Researcher: The target is an HTH arsR-type domain-containing protein.

Target sequence: MDYKKISDIFHTLSNVNRLRLLVYISKEDRTMSDLCEYMAISRPAIINHLNVLISENLIEEVLTKSSRMYKQYKITELGERITSDIKMIEKELEKKKEEESNDLFLIVKPALDRDVGKGIARINKLGRSFLKVKIGDEIELKIEGRSIYLPVARAYDTDSDKWIVRIEKKYRDMLGIRCGEKVIVRKRKI

Starting minibinder: GMRSAEDIYDLNQFLRVVRRIKEDILTNRTDDPEERRELIDAYRFAVLVVYRYAMRRLDDPEGKRRARRRRRRDMRLYRRAKRRVDRRA

The two are predicted to dock like this:
Amino acid sequence: MDYKKISDIFHTLSNVNRLRLLVYISKEDRTMSDLCEYMAISRPAIINHLNVLISENLIEEVLTKSSRMYKQYKITELGERITSDIKMIEKELEKKKEEESNDLFLIVKPALDRDVGKGIARINKLGRSFLKVKIGDEIELKIEGRSIYLPVARAYDTDSDKWIVRIEKKYRDMLGIRCGEKVIVRKRKI
Amino acid sequence: GMRSAEDIYDLNQFLRVVRRIKEDILTNRTDDPEERRELIDAYRFAVLVVYRYAMRRLDDPEGKRRARRRRRRDMRLYRRAKRRVDRRA
Repeated sequence: MDYKKISDIFHTLSNVNRLRLLVYISKEDRTMSDLCEYMAISRPAIINHLNVLISENLIEEVLTKSSRMYKQYKITELGERITSDIKMIEKELEKKKEEESNDLFLIVKPALDRDVGKGIARINKLGRSFLKVKIGDEIELKIEGRSIYLPVARAYDTDSDKWIVRIEKKYRDMLGIRCGEKVIVRKRKI
Repeated sequence: GMRSAEDIYDLNQFLRVVRRIKEDILTNRTDDPEERRELIDAYRFAVLVVYRYAMRRLDDPEGKRRARRRRRRDMRLYRRAKRRVDRRA
């Protein structure tokens, strides 16, 4: 294994802007105008990063067949392989993050009339065990950019195997959510 | 349709819940016998729900055999954990 050459490639890709440029170019051939529009850095900085990527044979310059020559930047075979590996790493990181998630996804159902005014969220034993909450602990109910906090209560026996949360209309309105829609539920962070 | 998408989502969440509860049992994180008994009972219930869900959805014999093996393994853990908590009483 040529450790120095591999080390040089990893050093090149440790820069966030060079990584972004490589991935962007891997999707299709790009002009300097494309790169300037995409990147939030100066044209001279982009040129410097491109030169580093070219020096490692991750991209190459190609000339188009117009009367006024202009450059496009194209992924190389090596660059293509490396970006494929980067995408696989990204998928593995996302999968691990999902597997470690403490989020519970519940379908919103109406509170029964006797519960109106109590300000509680009814969640079954499986949900409470997963969230590591006891009766009376506050939980976060979240959708989009909205959150509310309610104490958790025991679910009715008929709901013992359902992924639902029962909350009254007042709180459904605060979340902008209808019955039958899904909400993210989390243990409240202190 | 809709039922298919909801069914997949529900099963994945059940599996995740079963895994988390199993980890809690294996780490022996609570000494309160009542809390531990409740956790063990929740585990048994979750295992059975996952099994019923899988048998309803799976249409291939090999998949069904895997589901039966998982249930037997998980129920063995449940029985061992239950005997331990009952002995401490």

Modeller: All structures and binding effects here are computed rather than measured, and may be mistaken.

Researcher: The first design changes the binder's second helix: E to D at position 35, R to L at 36 and E to D at 38. E35 forms a salt bridge with target K134, E38 grazes K125, and R36 has no stable partner.

Modeller: It ranks better and becomes the incumbent. The shorter acids keep the bridge and the glancing contact, while L36 stays unengaged. Binder V49 gains contact with target D161, but the cause of the improvement is unclear.

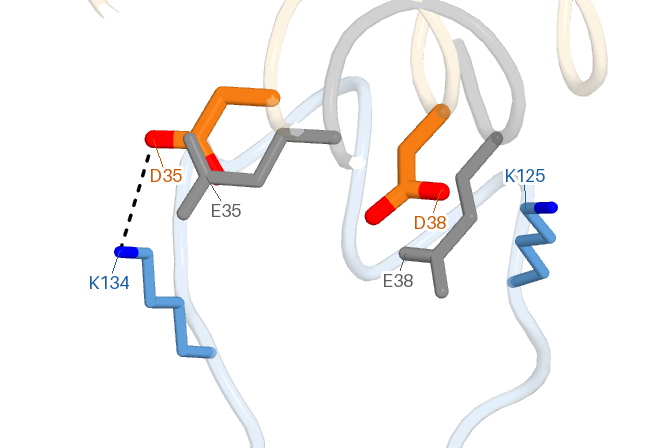
Edits E to D at 35 and 38 beside K125 and K134, with old side chains gray, new ones orange and target residues blue. Each close-up shows one of several predicted models, with close polar atoms joined by dashes; some don't hold up in repeat predictions, and the text doesn't count them.

Researcher: What about F to W at position 14 and R to E at 16, in the first helix? F14 rests against target L126, D161 and W163. R16 touches E99 and F130 and hydrogen-bonds to the S101 and D103 backbone.

Modeller: This ranks far worse, with no reliable placement. Tryptophan may crowd the site, and glutamate cannot replace arginine as a hydrogen-bond donor.

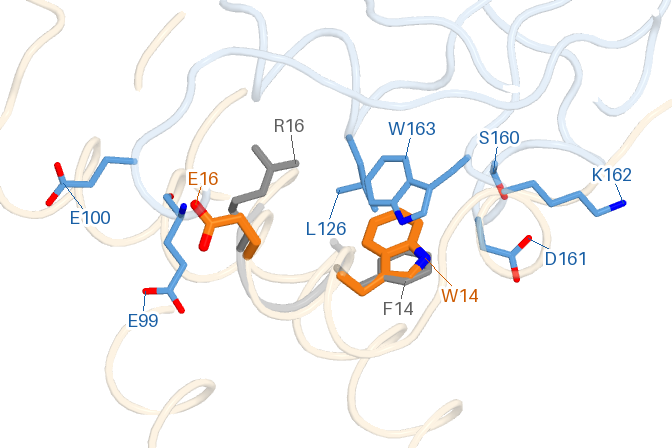
W14 and E16 overlaid on the incumbent's pose, near target E99, L126 and W163.

Researcher: Next come Y to A at position 9, L to R at 15 and R to I at 16. Besides R16's contacts, Y9 lies against target D161 and K162; L15 has none that persist.

Modeller: Predicted affinity decreases. A9 and R15 find no steady partner, and I16 touches target E98 and E99 without the backbone hydrogen bonds. Losing those bonds or the tyrosine's packing could explain it.

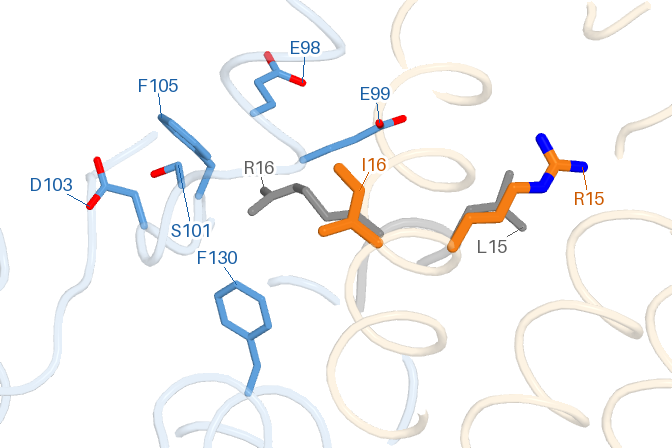
R15 and I16 with target E98, E99, S101 and D103.

Researcher: And R to Y at position 16, D to E at 24 and F to G at 45? R16 bonds to the target backbone, D24 pairs with K132, and F45 contacts L126 and S160.

Modeller: The ranking is far worse, and the pose uncertain. Glycine removes a hydrophobic surface and may loosen the second helix, though the other edits could also contribute.

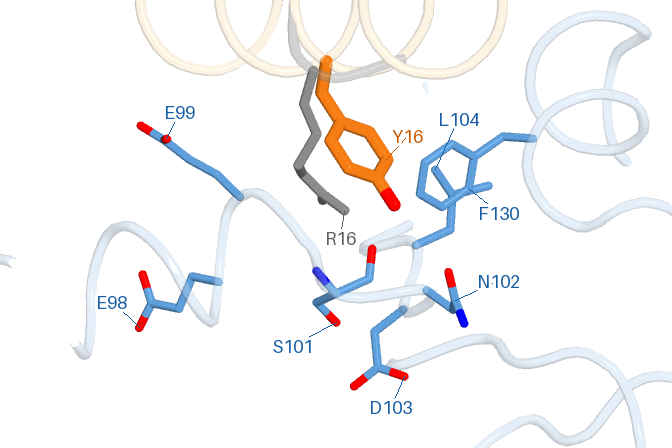
Y16 overlaid on the incumbent's pose, near target S101, D103 and F130.

Researcher: Consider R to D at position 16, R to Q at 20 and D to L at 35. Like R16, R20 touches target F130; it also hydrogen-bonds to N102 and the backbone from E99 to S101. D35 pairs with K134.

Modeller: The modelled interaction gets much weaker, with no dependable pose. Both arginines probably suit this acidic stretch, and leucine cannot form a salt bridge.

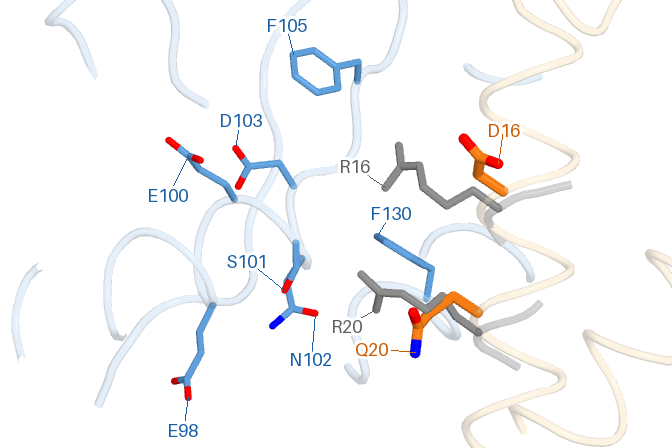
D16 and Q20 with target E100, S101, D103 and F130.

Researcher: How about Q to H at position 13, D to E at 35 and A to S at 46? Q13 contacts target L104, F105 and W163, hydrogen-bonding to F105's backbone. D35 bridges to K134, and A46 touches L126.

Modeller: It ranks far worse and cannot be placed confidently. E35 worked in the starting pose, so suspicion falls on histidine's different geometry or serine's polarity beside a leucine.

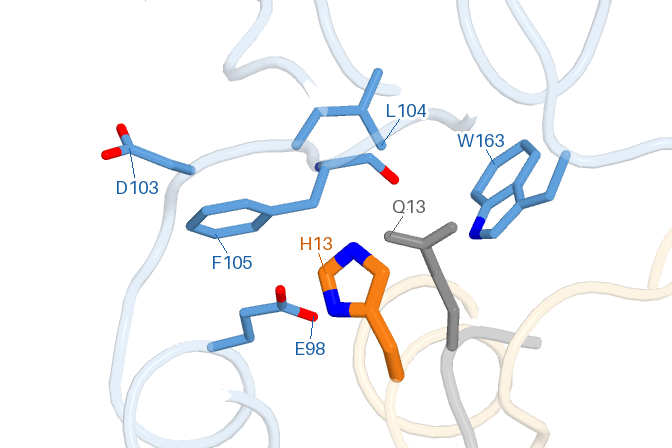
H13 with target L104, F105 and W163.

Researcher: Another design has D to W at position 7, F to N at 14 and R to D at 20. D7 touches target I107, F14 lies against W163, and R20 bonds around S101.

Modeller: Predicted affinity decreases sharply, and no trustworthy pose emerges. Aspartate near target E99 and E100 may be repelled, but its effect is not isolated.

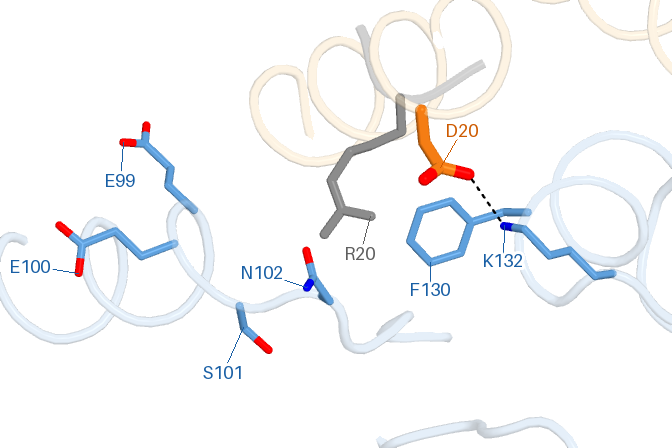
D20 with target E99, E100, S101 and N102.

Researcher: What of R to H at position 20, with A to E at 46? These residues meet the target's S101 stretch and L126, respectively.

Modeller: Again the rank is far worse and the placement unresolved. Histidine lacks arginine's reach, and glutamate may push a charge against hydrophobic L126.

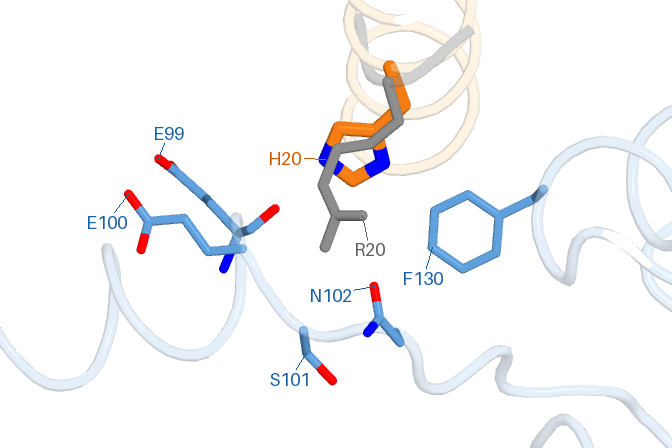
H20 overlaid on the incumbent's pose, near target S101, N102 and F130.

Researcher: Now N to R at position 12, in the first helix, and R to D at 29, in the following loop. Neither old residue holds a steady target contact.

Modeller: The modelled interaction gets stronger, making this the incumbent. R12 forms a salt bridge with target E98, D29 brushes K132, and binder R52 gains a bridge to D161. Better charge matching is a plausible reason.

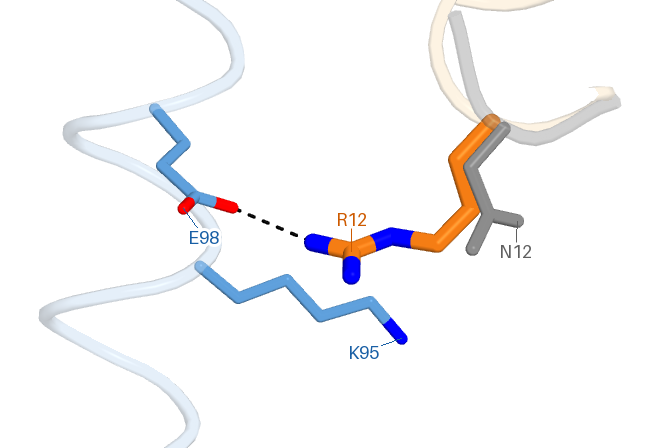
R12 with target K95 and E98.

Researcher: Then F to T at position 14, Y to K at 53 and R to A at 87? F14 contacts target L126, D161 and W163. Y53, in the second helix, skims D161, while R87, in the third, is unengaged.

Modeller: Predicted affinity increases, and all three edits carry forward. T14 touches and hydrogen-bonds to W163, K53 bonds to D161's backbone, and A87 remains free. Binder V49 reaches L126, although D7 and I8 lose contacts. The new hydrogen bonds may outweigh the lost packing.

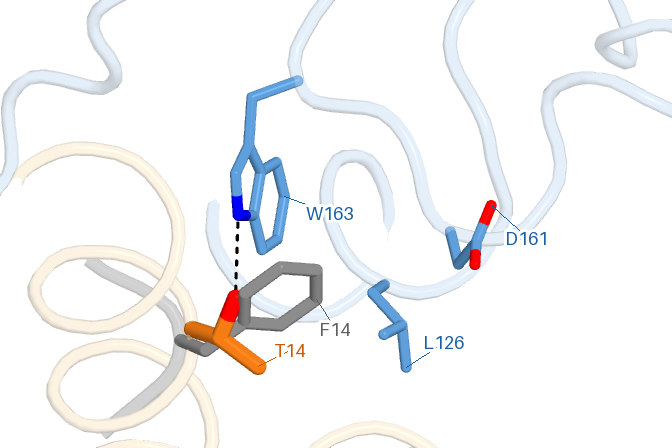
T14 with target L126, D161 and W163.

Researcher: Take Q to M at position 13 and I to M at 21. Q13 touches target L104 and W163 and bonds to F105's backbone; I21 rests on S129.

Modeller: This ranks far worse. M13 keeps only W163, and M21 moves to L126, which binder V17 and V49 no longer touch. The lost hydrogen bond and disturbed packing may both matter.

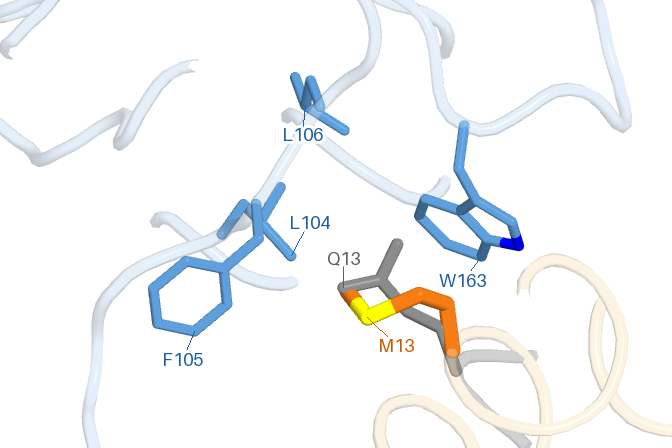
M13 with target L104, F105 and W163.

Researcher: What about Q to E at position 13, A to L at 42 and R to K at 52? Q13 has those same partners, A42 touches target K125, and R52 pairs with D161.

Modeller: Predicted affinity decreases greatly. E13 retains the F105 bond but loses L104, L42 adds L126, and K52 keeps its bridge. Despite new contacts from the third helix, binder D10, D35 and A46 lose theirs. The bulkier leucine may shift the fit.

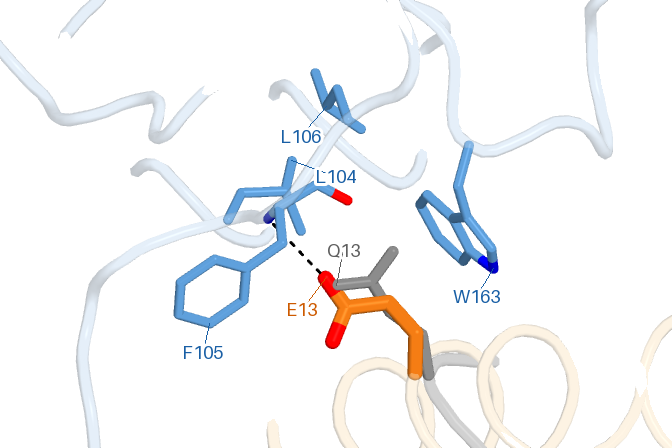
E13 with target L104, F105 and W163.

Researcher: And R to I at position 16, with D to S at 59? R16 touches target F130 and bonds to the S101 and D103 backbone. D59, in a loop, has no lasting contact.

Modeller: It ranks worse. Neither new residue engages the target, binder D10 loses its bond to W163, and Q13 loses L104. Arginine's missing hydrogen bonds are the likeliest cause.

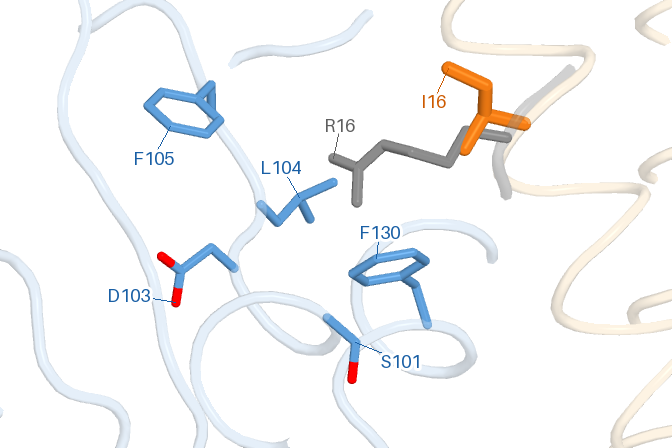
I16 with target S101, D103 and F130.

Researcher: Next are E to A at position 6, I to L at 40 and M to Q at 55. None of these helical residues steadily touches the target.

Modeller: Predicted affinity is about unchanged, and the incumbent stays. The replacements make no stable contacts either, which probably explains it.

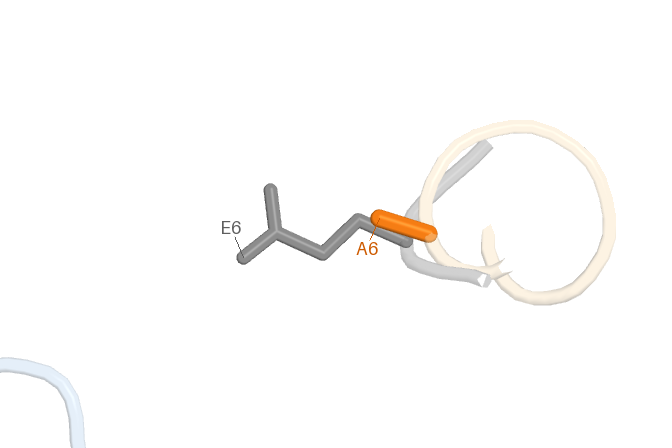
A6, with no target residue close enough to draw.

Researcher: How about Y to D at position 9, D to N at 10 and D to E at 29? Y9 leans on target K182, D10's backbone bonds to W163, and D29 now bridges to K132.

Modeller: The modelled interaction gets much weaker. D9 pairs with K182, but N10 merely touches W163 and E29 disengages. Binder F45 and V50 gain contacts while V49 and R52 lose theirs. The new bridge apparently cannot offset these losses.

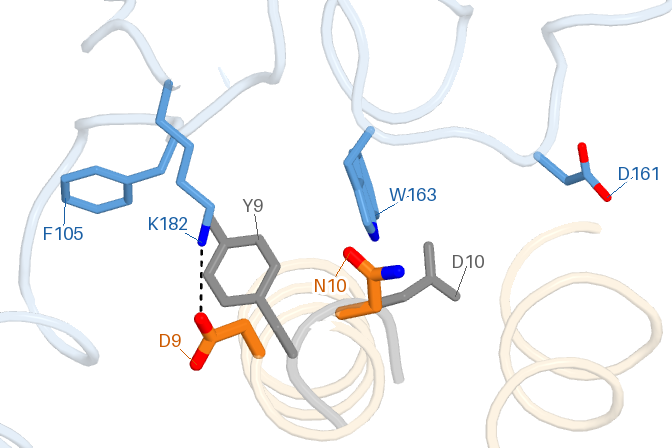
D9 and N10 with target D161, W163 and K182.

Researcher: Which design is best overall?

Modeller: The incumbent, ranking far better than the start, with a confidently predicted interface. It carries R12, T14, D29, D35, L36, D38, K53 and A87, although R12's bridge does not persist.

Its sequence: GMRSAEDIYDLRQTLRVVRRIKEDILTNDTDDPEDLRDLIDAYRFAVLVVYRKAMRRLDDPEGKRRARRRRRRDMRLYRRAKRRVDARA

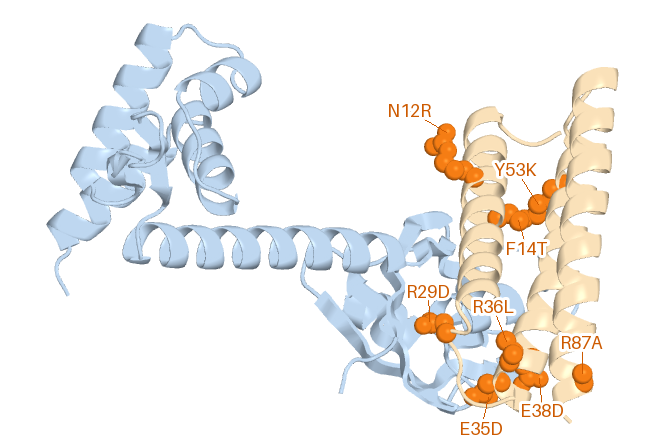
The final complex, target pale blue and binder pale orange, with changed side chains as orange spheres.

Researcher: What does this target want?

Modeller: The predictions favor long, positive hydrogen-bond donors at binder positions 16 and 20, facing target S101 to D103 and F130. They favor glutamine at 13 for F105's backbone, with threonine at 14 and the backbone of 10 bonding to W163. Nonpolar V17, F45, A46 and V49 cover target L126, while Y9, I21 and A42 pack nearby on K182, S129 and K125. Aspartates at 24, 29 and 35 meet target K132 and K134, and basic residues at 52 and 53 meet D161.

They disfavor replacing Q13, R16 or R20, stripping F45, or making position 46 polar. Because edits always come in groups, each single-residue preference remains an inference.